Mutations in a helical minibinder against a Xanthomonas DUF4148 protein

The binder covered a surface of the Xanthomonas DUF4148 domain-containing protein formed mainly by a short loop and the helices on either side of it. This surface offered a phenylalanine ring, several small residues, and polar and charged side chains. Nothing was measured in a laboratory: all structures and outcomes came from computation.

Target sequence: MKKTLMFMTFATCIGVFAGMSSVNVALAQQRASHAPDPLHAKVLARYEAINASLAEARKAGKLSNAQAAEIEKKLSWVRTDSATRAKQQGFVSAGESASYNRTLDEAEQTIRRGTSGSKH

Starting binder, 71 residues: SLKAVLGTIENLTANYTELAELIRRLEAAEGANAPEGEIQELRRKVIIVTQRIPAEQVELERAIEEWLASQ

A model of the two together, with the target as the first chain:
């Protein structure tokens, strides 16, 4: 049997937390939720830093058009998807943050390869 | 791809860890009679993170099938 099926045992907690009429409360909290979101803020700060590094590497002529397009696609997805999640649910989950950080890691790696290796 | 399998495992692990911490914080807030707004925000986050887990489990199973098919 596949080991991934053993993780399903943690899903049983879902029914325990539905003890109050949470639908109407969730809608009200969605409207009132203005608290800072630390995971979203960290992702955005990292996005800005990588975006600045991309601009520097492009100006220095260190990235091919294909590399720059790849990085821009990754940055655009992180910016757009994280903004959508923050708007819809008021925060970014740890699983979503993990996805964003992996995508940003790939963008950084592409920049690092361009700036440490010759592309010309 | 193995990369997709490992990434999905990472997401699922992160959400389970966050869920455990949110539940712990919610129980502490309820026991301390914290402000109702704080309790409702914690409940909302628990619901949302819980809802992510089944879809991630399906994604993990799909990623494993694709990886095995490519072997």
């Amino acid at each position: 049997m596949k080991k991934t099926l053993m993780f399903m045992t943690f899903a049983t907690c879902i029914g325990v937390f539905a003890g109050m009429s949470s639908v109407n409360v969730a809608l009200a909290q969605q409207r009132a939720s203005h608290a800072p979101d630390p995971l979203h803020a960290k992702v955005l700060a990292r996005y800005e830093a990588i975006n600045a590094s991309l601009a520097e590497a492009r100006k220095a002529g260190k990235l091919s058009n294909a590399q720059a397009a790849e990085i821009e696609k990754k940055l655009s997805w992180v910016r757009t998807d994280s903004a959508t999640r923050a708007k819809q649910q008021g925060f970014v989950s740890a699983g979503e943050s993990a996805s964003y950080n992996r995508t940003l890691d790939e963008a950084e790696q592409t920049i690092r390869r361009g700036t440490s290796g010759s592309k010309h | 791809s193995l990369k997709a399998v490992l990434g999905t495992i990472e997401n699922l692990t992160a959400n389970y860890t966050e869920l455990a911490e949110l539940i712990r914080r919610l129980e502490a807030a309820e026991g301390a009679n914290a402000p109702e707004g704080e309790i409702q925000e914690l409940r909302r986050k628990v619901i949302i993170v819980t809802q992510r887990i089944p879809a991630e489990q399906v994604e993990l199973e799909r990623a494993i099938e694709e990886w095995l098919a490519s072997q």

In the starting model, binder helix 1 ran along the target from Ser93 to Arg102, with outlying contacts to Glu106 and Phe17. Helix 2 covered target Gln89 and Phe91 and reached Glu96. Each mutation was made in the current lead, initially the starting binder, and compared with it.

Trial 1. Glutamine in place of binder Ile48 sharply decreased predicted affinity. The isoleucine, on helix 2, had rested against target Gln89 and Phe91, whereas the variant could not be placed reliably on the target. A polar amide was probably a poor partner for the aromatic ring, and the starting binder remained the current lead.

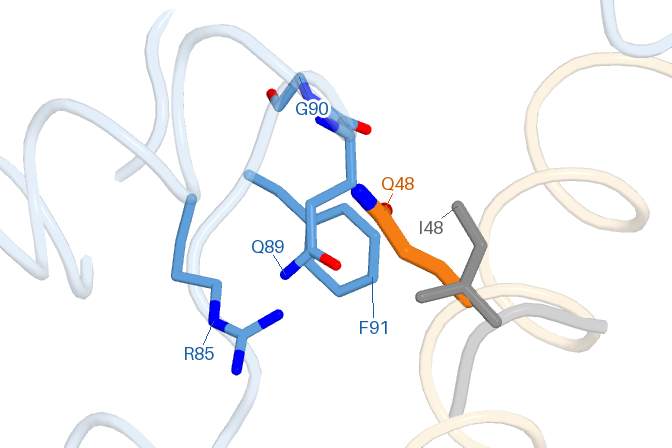
Glutamine (orange) in place of Ile48 (gray), overlaid on the earlier pose, with target Arg85, Gln89, Gly90 and Phe91 in blue. Only one of the repeated predictions is pictured each time, with dashes for its possible hydrogen bonds; the text counts only contacts that most of the models share.

Trial 2. With glutamine in place of Glu18, the binder was predicted to bind better and became the current lead. Both residues lay against target Ser93 and Ala94 from helix 1 and hydrogen-bonded to the Ala94 backbone, although the pose shifted. A neutral amide may have suited this uncharged patch because it costs less to withdraw from water than a carboxylate.

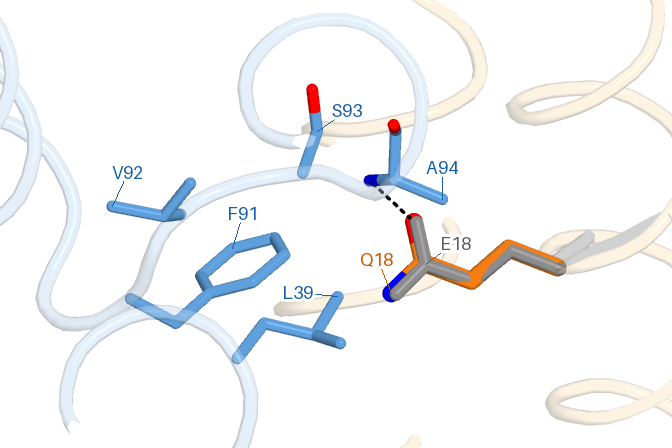
Glutamine in place of Glu18, with target Leu39, Phe91, Val92, Ser93 and Ala94.

Trial 3. Aspartate in place of binder Glu10 left predicted affinity about the same and was not retained. The shorter acid on helix 1 kept the salt bridge to target Arg102 but lost contact with Ala98, suggesting that this packing contributed little.

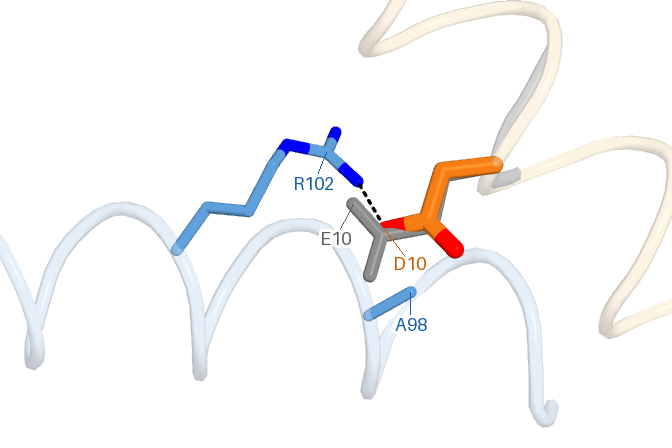
Aspartate in place of Glu10, with target Ala98 and Arg102.

Trial 4. Valine in place of binder Ile48 was neither favored nor disfavored by the calculation, so isoleucine stayed. Although one carbon smaller, valine still packed against target Gln89 and Phe91. Its similar branched shape apparently sufficed.

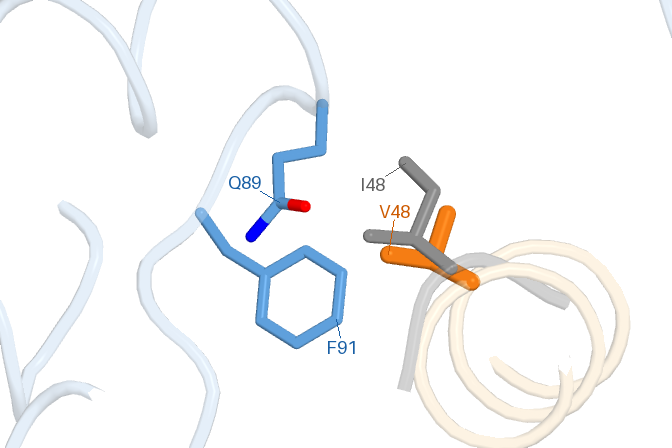
Valine in place of Ile48, with target Gln89 and Phe91.

Trial 5. Phenylalanine in place of binder Glu38 gave a much poorer predicted binder and was discarded. The glutamate, on helix 2, had made no consistent contact with the target, and the variant yielded no dependable binding pose. The contacts did not explain the loss.

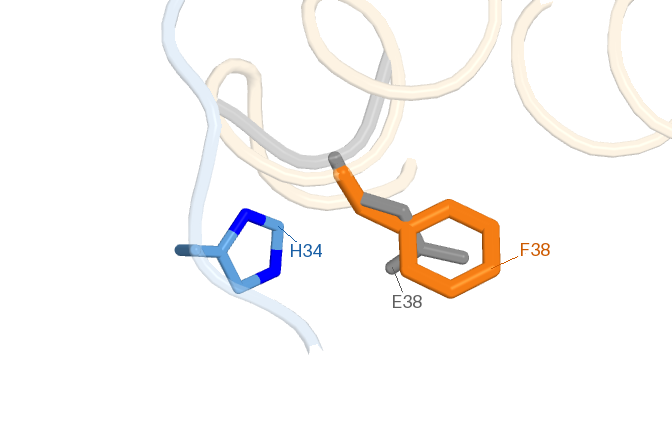
Phenylalanine in place of Glu38, overlaid on the earlier pose, with target His34.

Trial 6. Aspartate in place of binder Glu41 was expected to enhance affinity, and it joined Gln18 in the current lead. Neither acid at this helix 2 position engaged the target steadily. The pose shifted, but no direct contact accounted for the gain.

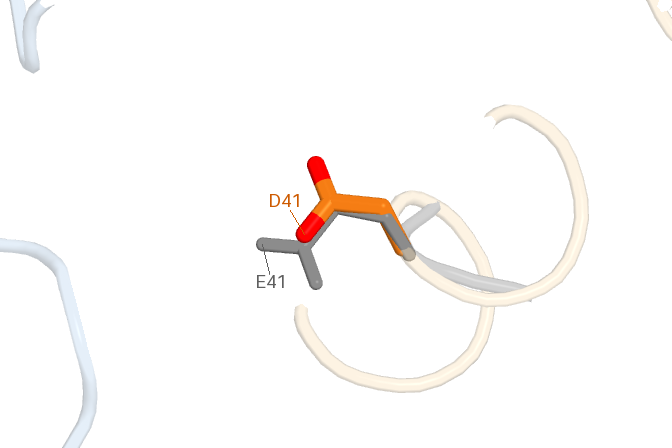
Aspartate in place of Glu41, with no target residue near enough to be drawn.

Trial 7. Aspartate in place of binder Asn11 made no appreciable difference to predicted affinity and was not kept. On helix 1, it preserved the packing against target Gly95 and exchanged hydrogen bonds to Ser99 and Arg102 for a salt bridge to Arg102. The new charge pair may have roughly offset the lost bonds.

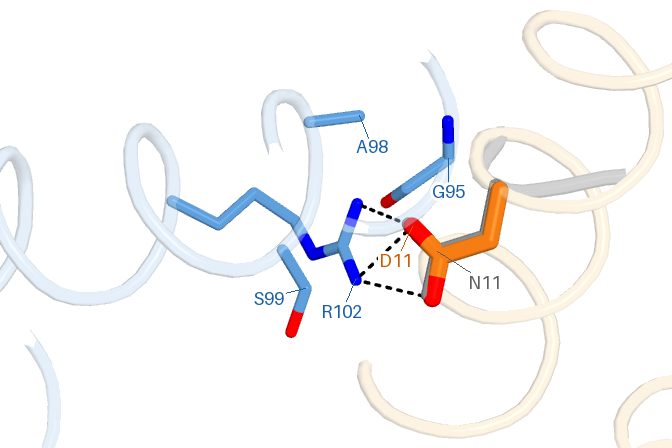
Aspartate in place of Asn11, with target Gly95, Ala98, Ser99 and Arg102.

Trial 8. With serine in place of Gln18, the binder was predicted to bind worse, and glutamine was retained. Serine only grazed target Ala94, giving up the packing against Ser93 and Ala94 and the backbone hydrogen bond. Binder Asn15 also lost its hydrogen bond to target Ser93 as the pose shifted. Position 18 therefore appeared to need reach, which a small polar residue could not supply.

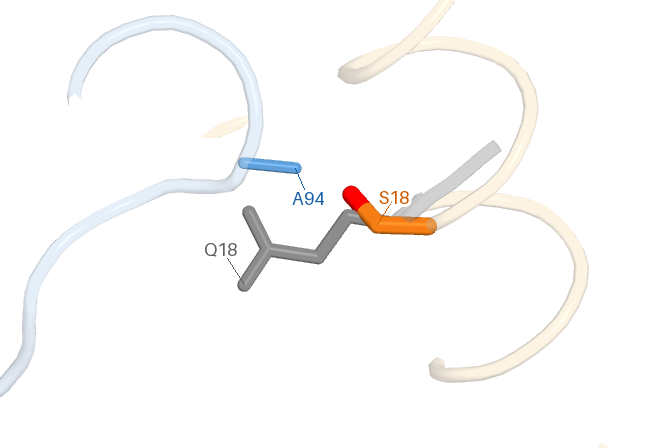
Serine in place of Gln18, with target Ala94.

Trial 9. Serine in place of binder Glu56 decreased predicted affinity and was set aside. The glutamate on helix 2 had only brushed target Gly95, and serine made no lasting contact. So marginal a contact hardly explained the result, though the lower helix propensity of serine may have contributed.

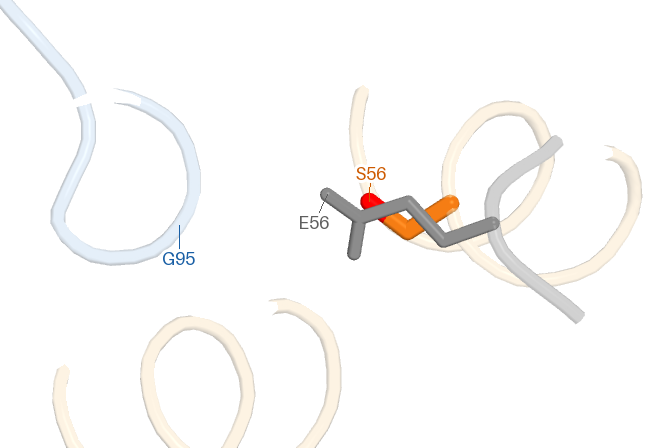
Serine in place of Glu56, with target Gly95.

Trial 10. The calculation favored lysine in place of binder Arg52, which entered the current lead alongside Gln18 and Asp41. In the preceding lead, this helix 2 arginine had formed a salt bridge with target Glu96 while lying near the like charge of target Arg85. Lysine kept both features, added a hydrogen bond to Gln89, and packed against Ser93 and Glu96. Its smaller charged end probably fitted more closely among these target residues.

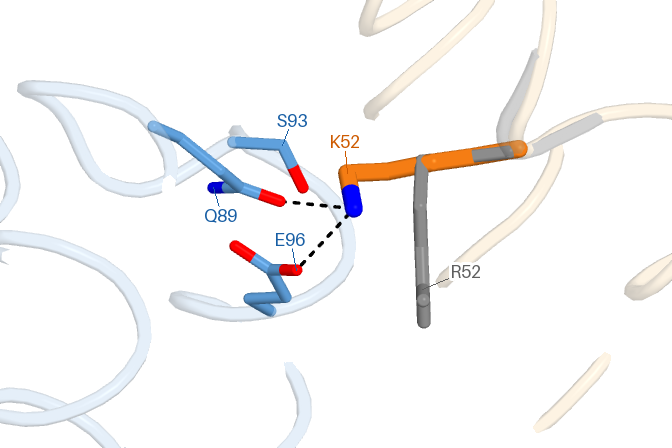
Lysine in place of Arg52, with target Gln89, Ser93 and Glu96.

Trial 11. Methionine in place of binder Ala14 was predicted to bind about equally well and was not adopted. Both residues sat against target Ala94 from helix 1. The longer side chain was accommodated with a shift in pose but found no additional partner.

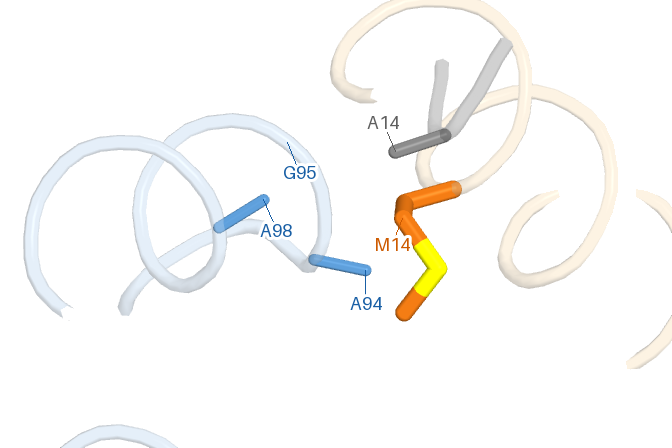
Methionine in place of Ala14, with target Ala94, Gly95 and Ala98.

Trial 12. With leucine in place of binder Arg44, predicted affinity was essentially unchanged, and the current lead stood. The arginine on helix 2 had hydrogen-bonded to the backbone of target Gln89, whereas leucine made only glancing contact with target Ala32. That hydrogen bond seemed dispensable.

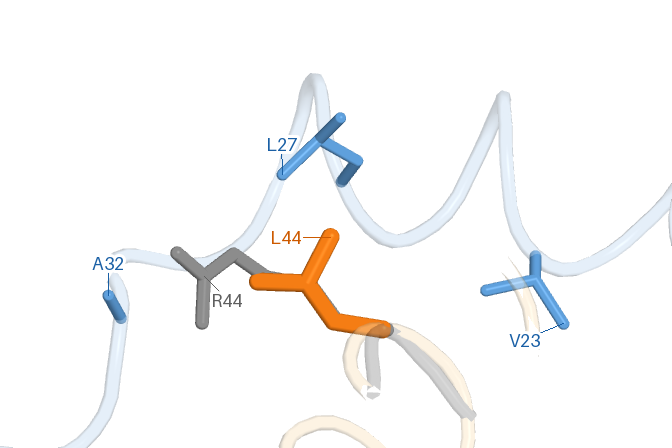
Leucine in place of Arg44, with target Val23, Leu27 and Ala32.

Trial 13. Threonine in place of binder Ile48 gave a comparable predicted binder and was not carried forward. It maintained the packing against target Gln89 and Phe91 despite its hydroxyl group, so polarity alone was unlikely to explain the glutamine result. Isoleucine, valine and threonine all branch at the beta carbon, and this compact shape may have mattered more.

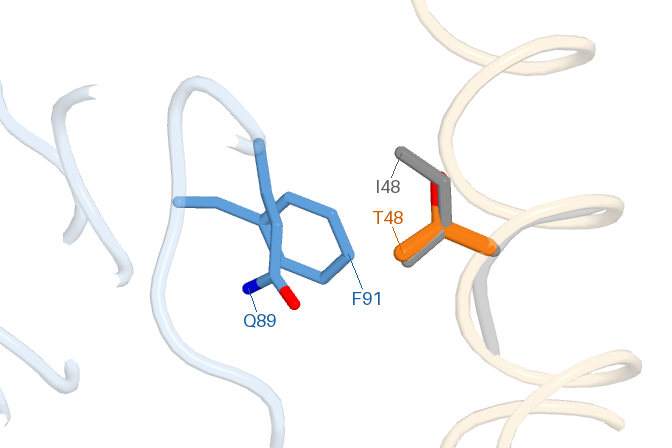
Threonine in place of Ile48, with target Gln89 and Phe91.

Trial 14. Histidine in place of binder Arg44 was expected neither to enhance nor to reduce affinity, and arginine stayed. Histidine kept the hydrogen bond to the target Gln89 backbone, added one to target Gln29, and packed against both residues. As with leucine, the calculation seemed insensitive to the contacts made here.

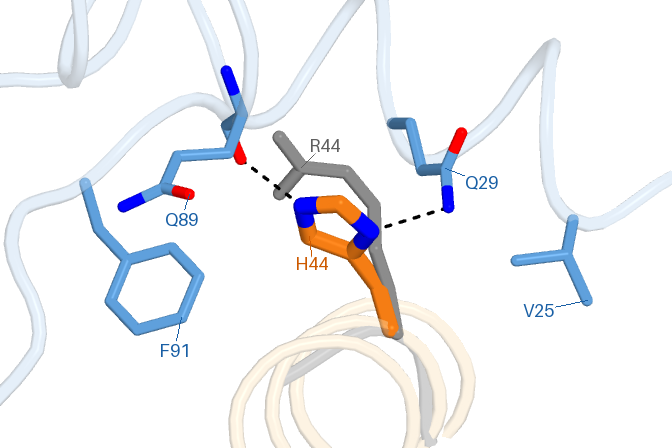
Histidine in place of Arg44, with target Val25, Gln29, Gln89 and Phe91.

Trial 15. Glycine in place of binder Lys52 was strongly disfavored by the calculation and was dropped. The salt bridge to target Glu96, the hydrogen bond to Gln89 and the packing against Ser93 and Glu96 all disappeared, and the binder took a different pose. Lysine had probably anchored helix 2, and the flexibility of glycine may also have weakened that helix.

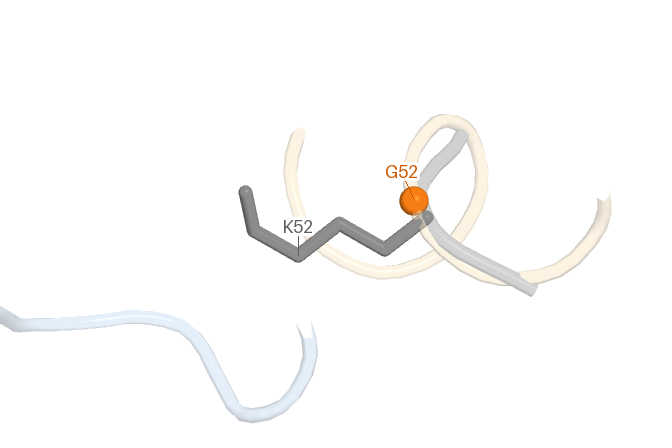
Glycine in place of Lys52, with no target residue near enough to be drawn.

Trial 16. Aspartate in place of binder Glu27 had no clear effect on predicted affinity and was not retained. Neither residue at this helix 1 position held a contact with the target, and the negative charge was conserved.

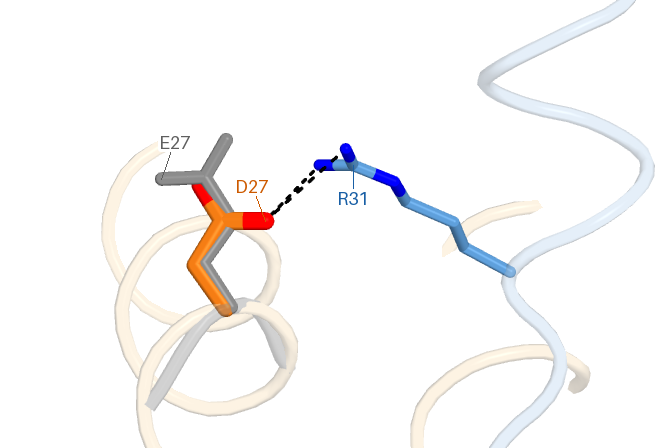
Aspartate in place of Glu27, with target Arg31.

Trial 17. With proline in place of Glu38, the binder was predicted to bind far worse, so glutamate remained. Neither residue contacted the target steadily, yet the variant adopted a different pose. Proline lacks a backbone amide hydrogen and may have distorted helix 2. Because phenylalanine was also costly here, the glutamate may have had an indirect structural role that the contacts did not reveal.

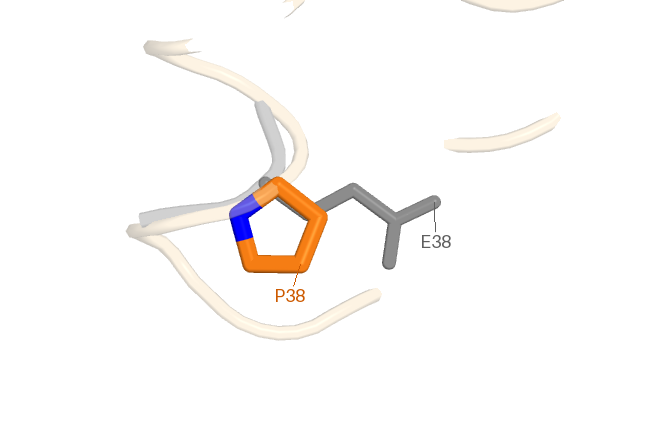
Proline in place of Glu38, with no target residue near enough to be drawn.

Trial 18. Valine in place of binder Ile48, now in a lead that also carried Asp41 and Lys52, again left predicted affinity about level and was not kept. Like isoleucine, it lay against target Gln89 and Phe91, consistent with a tolerance for beta-branched residues.

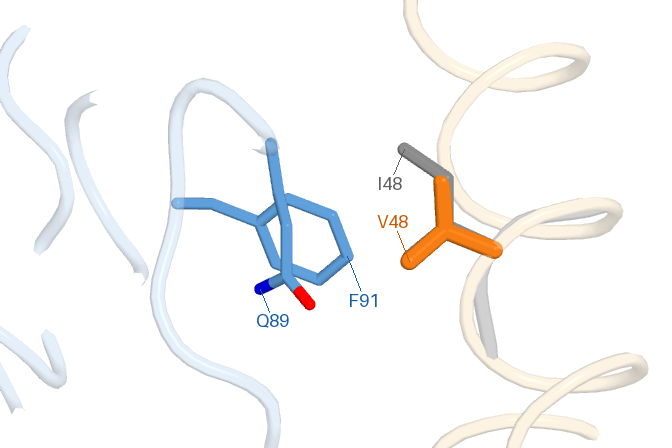
Valine in place of Ile48, shown in the new pose with target Gln89 and Phe91.

Trial 19. Proline in place of binder Glu27 was neutral in the calculation, and the current lead was unchanged. Neither residue made a persistent target contact. Proline often disrupts helices, but a disturbance late in helix 1, away from the main interface, may have mattered little.

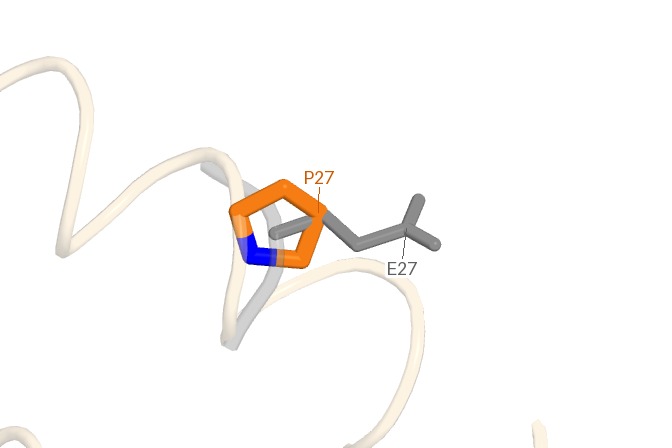
Proline in place of Glu27, with no target residue near enough to be drawn.

The best design overall was that of trial 10, with glutamine in place of Glu18, aspartate in place of Glu41 and lysine in place of Arg52. It was a far better predicted binder than the starting design, and its interface was modelled with confidence.

Final binder sequence: SLKAVLGTIENLTANYTQLAELIRRLEAAEGANAPEGEIQDLRRKVIIVTQKIPAEQVELERAIEEWLASQ

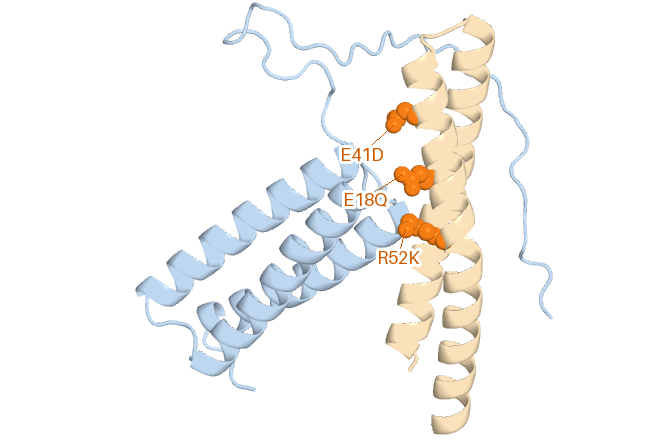
The final complex, with the target in pale blue, the binder in pale orange, and binder Gln18, Asp41 and Lys52 as orange spheres.

Taken together, the predictions favored a binder that held the target loop from Gly90 to Ser93, and its flanking residues, with two helices. On helix 2, they favored lysine at position 52, reaching target Glu96 and Gln89, and a beta-branched residue at position 48 against target Gln89 and Phe91. On helix 1, they favored a long, neutral hydrogen-bonding side chain, glutamine, at position 18 beside target Ser93 and Ala94. Binder positions 10 and 11 engaged target Arg102, and each accepted aspartate. Binder Gly7, Asn15, Lys45 and Val49 also formed part of the interface but were not varied, while positions 14, 27 and 44 tolerated the replacements tried.

The predictions disfavored glutamine at binder position 48, glycine at 52, and serine at 18 or 56. They also responded to helix 2 positions with no steady target contact, preferring aspartate to glutamate at 41 and weighing heavily against phenylalanine or proline in place of Glu38.